# Reading a Nanobody Interface on a HicB-like Antitoxin

The target is a HicB-like antitoxin, the partner that neutralizes the toxin in a bacterial toxin-antitoxin system. The binder is a nanobody, a single antibody domain that makes contact mainly through three loops, CDR1, CDR2 and CDR3. Its residues are numbered sequentially along the chain, not by an antibody scheme.

Target sequence: MSPKTLRLGYVSLPFDKIMNMIYWKSDKFWLGRFIEHPDIMTQGETIEELEKNLKDAFEVFLIYSITTR

Starting nanobody: QVQLQESGGGLVQAGSSLRLACAATGSTDSISLMGWYRQAPGKQRGMVAIIINDGTTDYADSVKGRFTISRDNAKNTVYLQMNSLKPEDTATYYCHALVVDDGSSYADGADYWGQGTQVTVSS

Modelled complex:
């Protein structure tokens, strides 16, 4: 099996923060994850949708981390 | 399956250099990305450097200009050259590999981690 060609991209987050993502096409979806938080992974039908979904997942992760202490 | 073995860690004085190595064995043709992460006590694990199979690299801001990631494809080994070391670089350094291939078994990606190697930088 040949490895997929990964792409390096960026996700704009609140408060002018930018976070790096790696992403690739799998079948009909773009899959992606943050480099800094590789456990945050999601998908989208477009790269734009993937970016939005990664942003949403990061915000949920932050809320969960704060509220479960 | 991929196995990762780190080496090259140690105790050094600030301003010194170290070179970490990570040897990959097993199904290494499927590796799409390799990298180095580090974790200091009381902190979350953070990215230090990555190298993608097309040669693209990226670095954490705190190490840019001081650290260089490189790959020896013939040996399936990734290196981290660490120059101008600071006490703030003290951490356990982990090798990471991400496998994403054309087969359905790895479409979502599989992560492999080494056991870690300690780097301690004294002032």
């Amino acid at each position: 099996m040949s490895p997929k060609t990964l792409r390096l991209g960026y996700v704009s987050l609140p408060f002018d923060k930018i976070m790096n993502m790696i992403y690739w096409k799998s079948d009909k979806f773009w899959l992606g994850r943050f480099i800094e938080h590789p456990d945050i992974m999601t998908q989208g039908e477009t790269i734009e949708e993937l970016e939005k979904n990664l942003k949403d997942a990061f915000e949920v992760f932050l809320i969960y981390s704060i509220t479960t202490r | 399956q991929v196995q990762l073995q780190e080496s090259g860690g140690g105790l050094v004085q600030a301003g010194s250099s170290l070179r970490l190595a990570c040897a990959a064995t097993g199904s290494t043709d499927s590796i799409s990305l390799m990298g180095w992460y580090r974790q200091a006590p009381g902190k979350q694990r953070g990215m230090v450097a990555i190298i993608i199979n097309d040669g693209t690299t990226d670095y954490a801001d705190s190490v840019k200009g001081r650290f260089t990631i490189s790959r020896d494809n013939a040996k399936n080994t990734v290196y981290l050259q660490m120059n101008s070391l600071k006490p703030e670089d003290t951490a356990t350094y982990y090798c990471h590999a991400l496998v994403v291939d054309d087969g359905s078994s790895y479409a979502d990606g599989a992560d492999y981690w080494g056991q870690g190697t300690q780097v301690t930088v004294s002032s």

Every structure and every ranking below is computed, not measured. Whether any of these designs binds in reality is unknown.

In the starting model, the nanobody lies across the target's first residues and the strands beside them. V100 in CDR3 shares a backbone-to-backbone hydrogen bond with target K4 and rests against K4, L6 and W24. Next to it, D101 touches M1, while D102 forms a salt bridge with K4 and a backbone-to-backbone hydrogen bond with S2. The backbone of A107 hydrogen-bonds to W24. D111 forms a salt bridge with R33, which L98 also touches. From CDR1, S32 and L33 reach L6, and L33 also meets I22. From CDR2, I50 sits on I35, I52 on L6, and D58 on L8 with a hydrogen bond to N20. The N53 side chain hydrogen-bonds to the backbone of K4. Framework residues Y37 and M47 both meet I35.

In each problem, one or more substitutions are made in the parent sequence, the best design so far.

## 1. N53->L and V100->Y

Problem. N53 in CDR2 holds the backbone of K4 through its side chain, and V100 in CDR3 fills the space by K4, L6 and W24. What happens when the first becomes greasy and the second becomes a large aromatic?

Solution. Predicted affinity falls, and the parent sequence stays. The model gives no reliable placement for L53 or Y100, so the new contacts are unknown. One likely cost is at L53, since leucine's side chain cannot hydrogen-bond to K4 as asparagine's does.

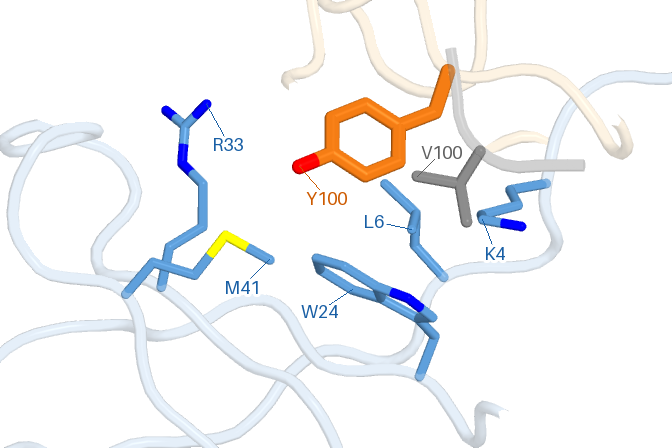
Close-up of V100->Y, with the old side chain gray, the new one orange, and target residues K4, L6, W24, R33 and M41 blue. Here and below, any dashes link polar atoms that lie close in one sampled model; the text counts only contacts that most of the models share.

## 2. N53->Y and H96->A

Problem. N53 again starts with its hydrogen bond to the K4 backbone. H96, in CDR3, only grazes R33. How does the complex respond to a tyrosine at 53 and an alanine at 96?

Solution. This design is much less likely to bind, by the model, and it is set aside. Neither new side chain is placed with confidence, so the contacts do not explain the size of the drop. The two substitutions also cannot be separated.

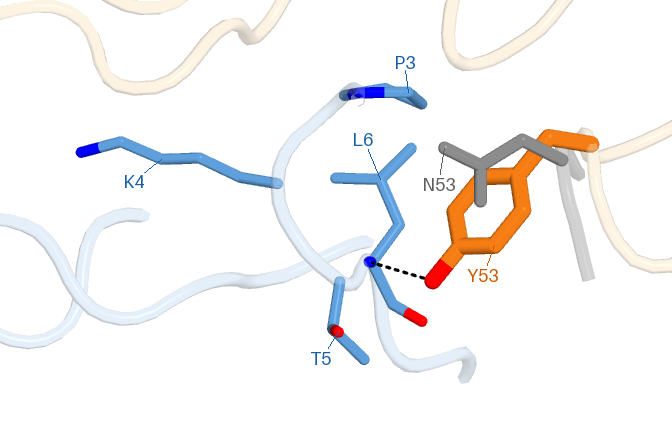
Close-up of N53->Y near target residues P3, K4, T5 and L6.

## 3. V100->Y and D102->E

Problem. V100 touches K4, L6 and W24, and D102 pairs its negative charge with K4. Glutamate keeps that charge on a longer side chain. Does the pair of substitutions help or hurt?

Solution. The pair is predicted to destabilize the complex, so the parent sequence is unchanged. The new positions of Y100 and E102 are uncertain. Perhaps tyrosine is simply too bulky for the space valine occupies, though this design does not isolate it from the change at 102.

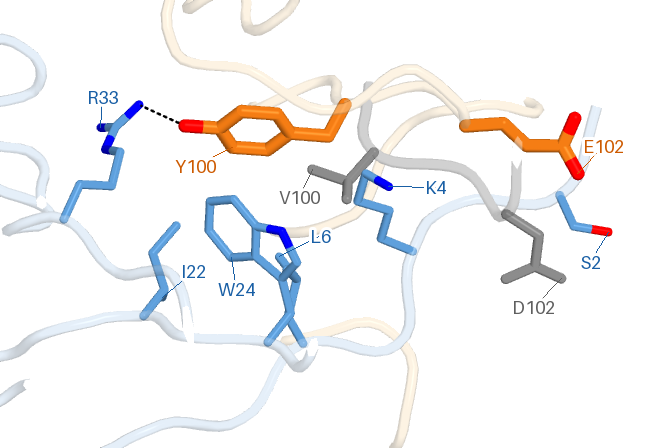
Close-up of V100->Y and D102->E with target residues S2, K4, L6, I22, W24 and R33.

## 4. L33->H, V100->F and A107->V

Problem. L33 in CDR1 lies against L6 and I22, V100 against K4, L6 and W24, and A107 offers its backbone to W24. The substitutions bring in a polar ring, a large greasy ring and a slightly larger aliphatic. What is the combined effect?

Solution. Predicted affinity falls sharply, and none of the three is kept. The model does not settle on a pose for any of them. Histidine's polarity is a plausible burden beside the greasy L6 and I22, but the share owed to each substitution is unknown.

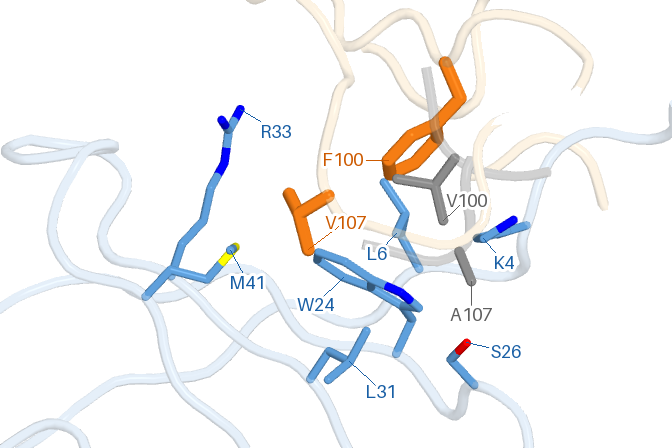
Close-up of V100->F and A107->V with target residues K4, L6, W24, S26, L31, R33 and M41.

## 5. I50->V and V100->A

Problem. I50 in CDR2 rests on I35, and V100 reaches K4, L6 and W24. Both residues are now trimmed. How much does the smaller size matter?

Solution. The trimmed design is less likely to bind, by the model, and the parent sequence stands. V50 still meets I35, whereas A100 keeps only W24, losing K4 and L6 along with the backbone hydrogen bond to K4. The A107 backbone also loses its hydrogen bond to W24. Alanine is probably too small to fill valine's place.

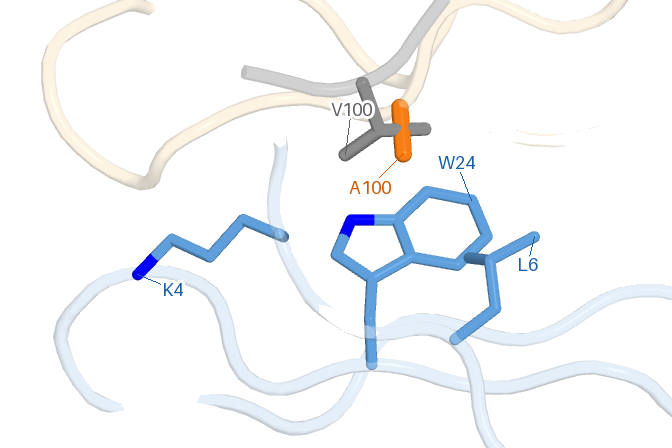
Close-up of V100->A with target residues K4, L6 and W24.

## 6. G109->P

Problem. G109 in CDR3 has no steady contact with the target. Proline adds a greasy ring and stiffens the chain. Is that a good exchange?

Solution. The substitution is predicted to weaken binding and is not adopted. P109 does gain contact with W24 and M41, but the A107 backbone hydrogen bond to W24 disappears. The rigid ring may shift the loop enough to cost more than it brings.

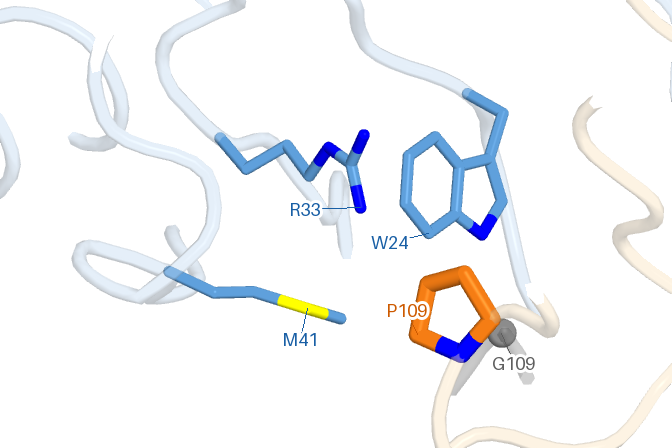
Close-up of G109->P with target residues W24, R33 and M41.

## 7. L33->I, L98->I and V100->S

Problem. L33 touches L6 and I22, L98 touches R33, and V100 touches K4, L6 and W24. Two leucines change shape, and valine becomes a small polar serine. What does the model say?

Solution. It predicts a large loss of affinity, leaving the parent sequence as it was. None of the three new side chains has a trustworthy position. Serine is a poor match for greasy L6 and W24, which may be part of the answer, but the isoleucines could contribute too.

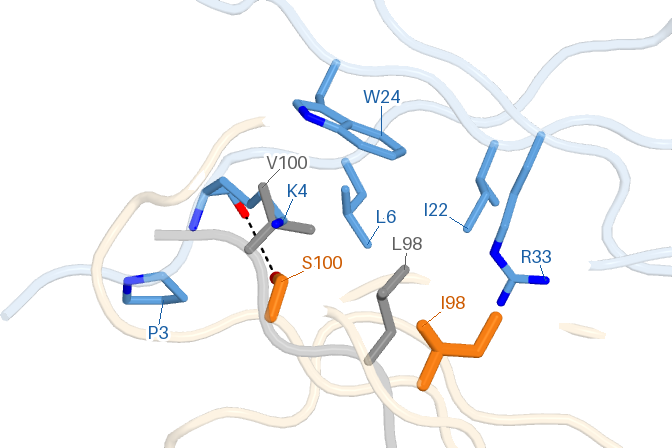
Close-up of V100->S and L98->I with target residues P3, K4, L6, I22, W24 and R33.

## 8. D58->G, D101->N and A107->P

Problem. D58 in CDR2 touches L8 and hydrogen-bonds to N20, D101 touches M1, and the A107 backbone hydrogen-bonds to W24. All three are replaced at once. How much does it matter?

Solution. Hardly at all: predicted affinity is about level with the parent sequence, which is retained. Yet the contacts thin out. G58 only brushes L8, N101 comes lightly near P3 and K4, and P107 makes slight contact with W24, L31 and M41. The contacts do not explain why the ranking holds, though the original ones may have been worth little, or losses and gains may cancel.

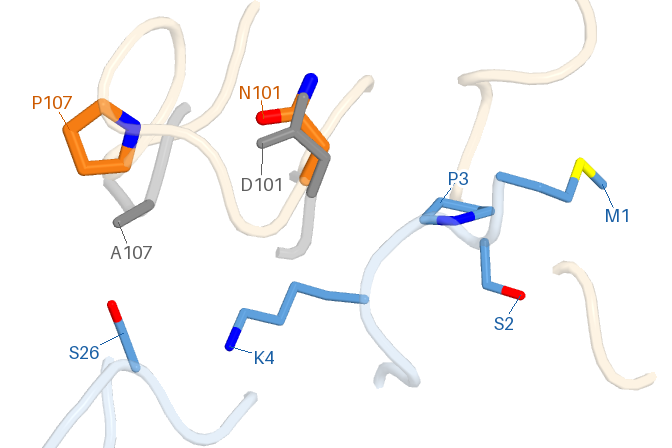
Close-up of A107->P and D101->N with target residues M1, S2, P3, K4 and S26.

## 9. L98->R

Problem. L98 in CDR3 lies against the target's R33. What follows when this greasy residue becomes a long, positively charged one?

Solution. The substitution is predicted to destabilize the complex severely, and it goes no further. R98 has no dependable pose. Like charges repel, so an arginine facing R33 is a likely source of trouble.

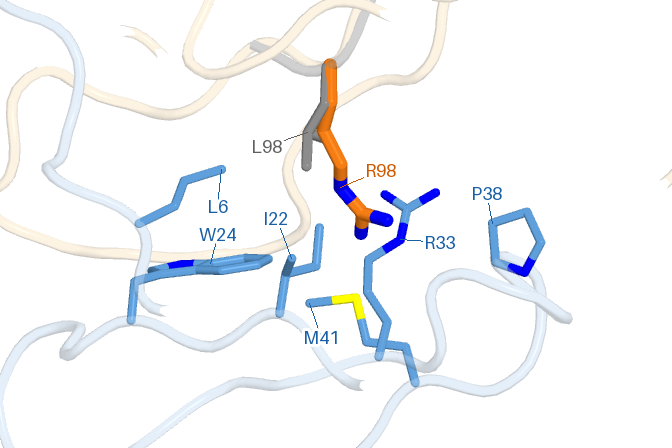
Close-up of L98->R, the variant laid onto the earlier design's pose, with target residues L6, I22, W24, R33, P38 and M41.

## 10. D58->H

Problem. D58 touches L8 and hydrogen-bonds to N20. Histidine replaces its acid with a larger aromatic ring that can still hydrogen-bond. How does the complex respond?

Solution. Predicted affinity rises, and H58 joins the parent sequence. The new residue keeps the contact with L8 and the hydrogen bond to N20, and it now lies against N20 as well. The N53 hydrogen bond to the K4 backbone is lost. The ring's larger surface is the probable benefit, and since this is a lone substitution, the gain belongs to it.

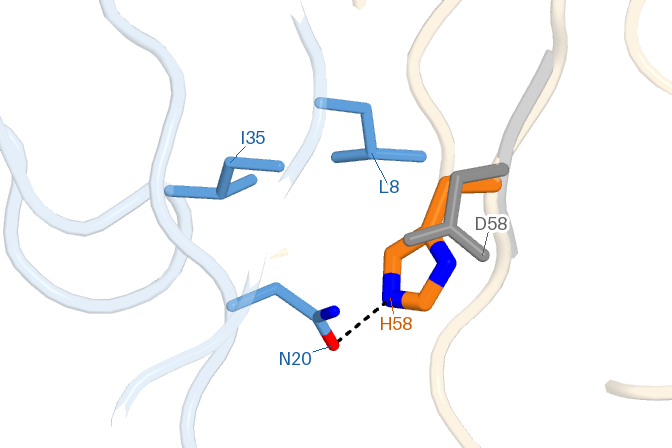
Close-up of D58->H with target residues L8, N20 and I35.

## 11. L98->F

Problem. L98 still rests on R33. Phenylalanine is also greasy, but larger and aromatic. Where does that lead?

Solution. The model sees no real difference in binding, so L98 remains in the parent sequence. F98 reaches I22 and W24 as well as R33, while D102 loses its close contact with K4. The wider greasy contact may be offset by that loss.

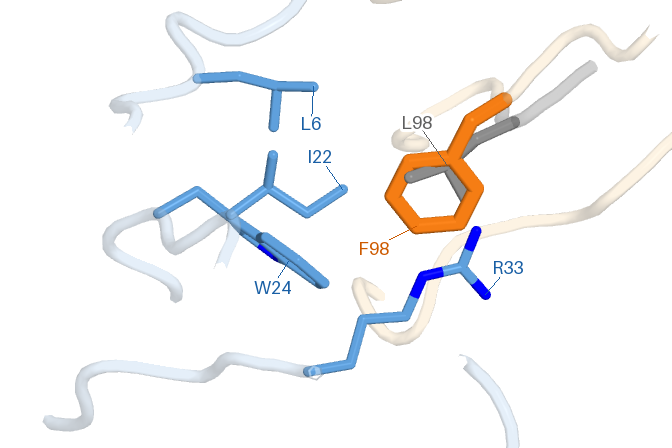
Close-up of L98->F with target residues L6, I22, W24 and R33.

## 12. S32->A and I50->V

Problem. S32 in CDR1 touches L6, and I50 touches I35. Both substitutions make the side chain smaller. Can the interface spare the atoms?

Solution. Apparently not: this design is less likely to bind, by the model, and is dropped. A32 still meets L6 and V50 still meets I35. The losses lie elsewhere, as H58 leaves L8, L98 leaves R33 and V100 leaves L6. Slightly looser filling could let neighbors shift, but the contacts do not show which substitution is responsible.

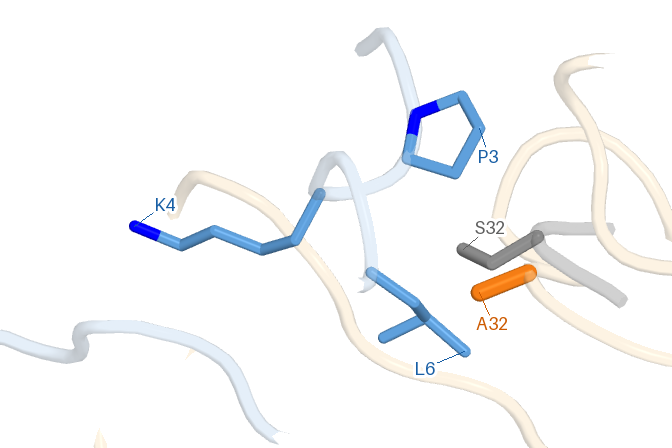
Close-up of S32->A with target residues P3, K4 and L6.

## 13. S30->D, I50->L and G109->S

Problem. S30 in CDR1 lightly touches M1 and P3, I50 rests on I35, and G109 lightly touches W24. What do an added charge, a reshaped greasy chain and a small polar group do together?

Solution. Together they lower predicted affinity, and the parent sequence is kept. D30 is still peripheral, L50 still meets I35, and S109 sits more firmly on W24. Meanwhile D101 leaves M1 and the A107 backbone loses its hydrogen bond to W24. Those losses may outweigh the small gain at 109.

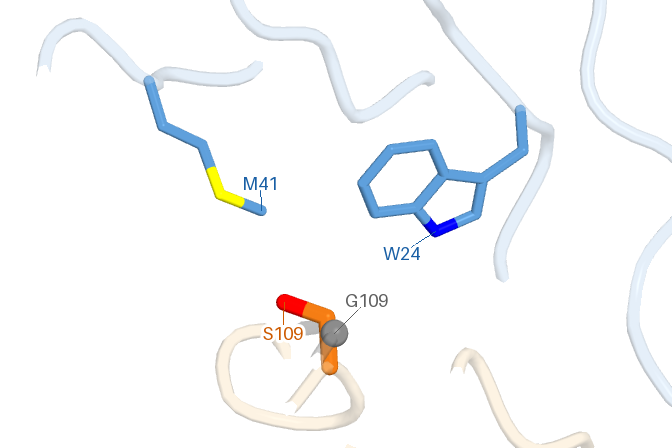
Close-up of G109->S with target residues W24 and M41.

## 14. S32->D and H58->N

Problem. S32 touches L6, while H58 touches L8 and N20 and hydrogen-bonds to N20. Aspartate could attract positively charged K4, and asparagine is smaller than histidine. Which way does the balance tip?

Solution. The balance tips toward weaker predicted binding, and H58 and S32 both stay. D32 does form a salt bridge with K4, but D102 loses its own. V100 loses its backbone hydrogen bond to K4, D101 leaves M1, and N58 keeps only L8. I52 gains L6. The new acid probably competes with D102 for the same lysine.

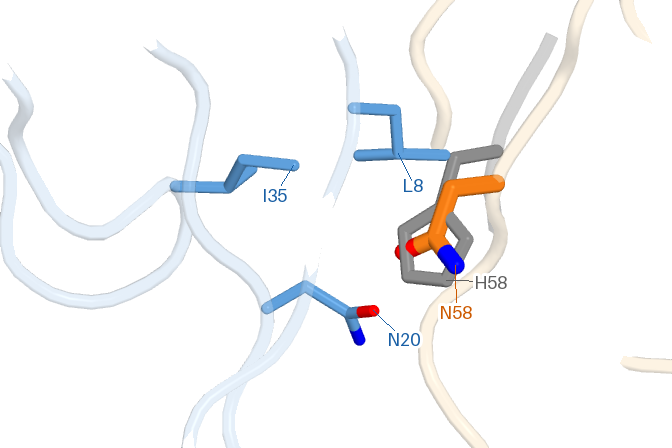
Close-up of H58->N with target residues L8, N20 and I35.

## 15. L33->W and V100->T

Problem. L33 touches L6 and I22, and V100 touches K4, L6 and W24. One becomes a very large aromatic, and the other a polar residue of similar size. How does the complex fare?

Solution. The complex is predicted to be less stable, and the parent sequence does not change. W33 meets I22 and I35 but gives up L6. T100 holds K4 and W24, with a side-chain hydrogen bond to the K4 backbone, yet also gives up L6. D108 gains hydrogen bonds to W24 and S26, and L98 swaps R33 for W24, while H58 leaves L8 and the A107 backbone loses W24. Losing L6 from both residues is a reasonable suspect.

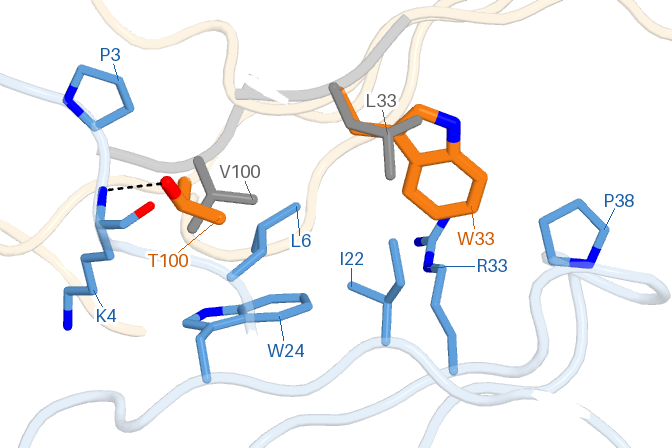
Close-up of V100->T and L33->W with target residues P3, K4, L6, I22, W24, R33 and P38.

## 16. I52->L, L98->F and D111->N

Problem. I52 in CDR2 now rests on I22, L98 touches R33, and D111 in CDR3 forms a salt bridge with R33. The third substitution removes that charge. Can the design afford it?

Solution. It can: the trio is predicted to stabilize the complex, and all three substitutions enter the parent sequence. L52 moves to L6, and F98 spans I22, W24, R33 and M41. N111 hydrogen-bonds to R33, D39 and the P38 backbone. Y37 and H96 gain hydrogen bonds to R33, and W113 reaches P38, though D102 loses its close contact with K4. A neutral amide likely suits a spot shared by positive R33 and negative D39. F98 alone made no real difference earlier, but the credit within the trio cannot be divided.

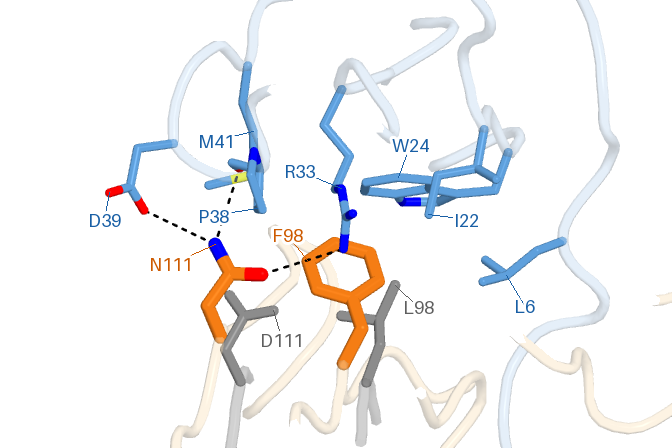
Close-up of L98->F and D111->N with target residues L6, I22, W24, R33, P38, D39 and M41.

## 17. N53->S and G109->P

Problem. N53 now only skims P3, and G109 lightly touches W24 and M41. Serine is smaller than asparagine, and the proline is tried again in a changed setting. What is the result this time?

Solution. Predicted affinity rises, and both substitutions are carried forward. S53 settles against P3, P109 lies firmly on W24 and M41, and D102 regains close contact with K4. Proline's greasy ring suits W24 and M41. The same proline lowered the ranking in the earlier parent sequence, so its value may depend on the surroundings or on S53.

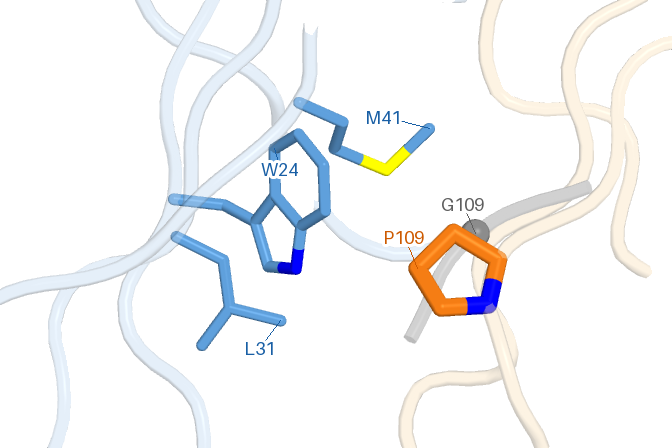
Close-up of G109->P with target residues W24, L31 and M41.

## The final design

The last parent sequence is the overall best, predicted to bind far better than the start. It carries I52->L, N53->S, D58->H, L98->F, G109->P and D111->N.

Final nanobody: QVQLQESGGGLVQAGSSLRLACAATGSTDSISLMGWYRQAPGKQRGMVAIILSDGTTHYADSVKGRFTISRDNAKNTVYLQMNSLKPEDTATYYCHAFVVDDGSSYADPANYWGQGTQVTVSS

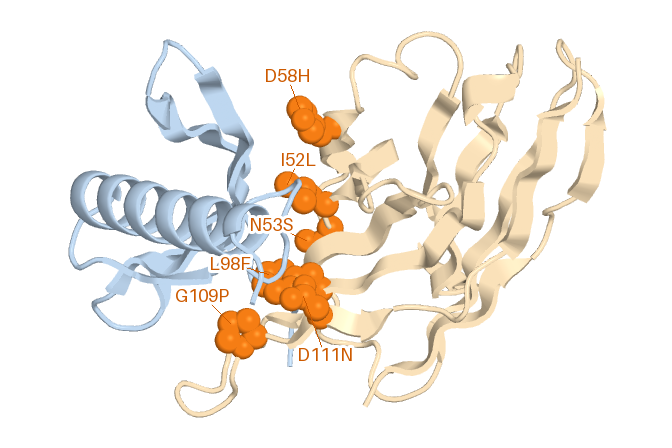
The whole final complex, target pale blue and binder pale orange, with the side chains that differ from the start shown as orange spheres.

## What this target wants from a binder

The predictions favor a compact greasy residue at 100, where V100 meets K4 and W24. Larger, smaller and more polar replacements all rank lower, though always alongside another substitution. Nearby, they favor keeping D102 to pair with K4, without a second acid at 32 that may compete for it.

Around W24 and R33, position 98 wants a greasy side chain. Phenylalanine is tolerated alone and sits in the best design, whereas arginine is strongly disfavored. At 111, a neutral asparagine that can hydrogen-bond to R33, D39 and the P38 backbone looks useful, though it was never tested alone. Proline at 109 suits W24 and M41 only in the later setting.

At 58, histidine is the clearest single gain, hydrogen-bonding to N20 while its ring adds surface. Positions 33 and 50 are best left as leucine and isoleucine, facing L6 and I22, and I35. Every replacement tried there ranks lower, but never by itself. At 53, small serine beside P3 appears in the best design, while leucine and tyrosine appear only in weaker ones.

The broad lesson the predictions favor is to match grease with grease, give charged residues suitable partners, and avoid placing positive charge against R33. A new contact is worth having only if it does not cost the neighbors theirs.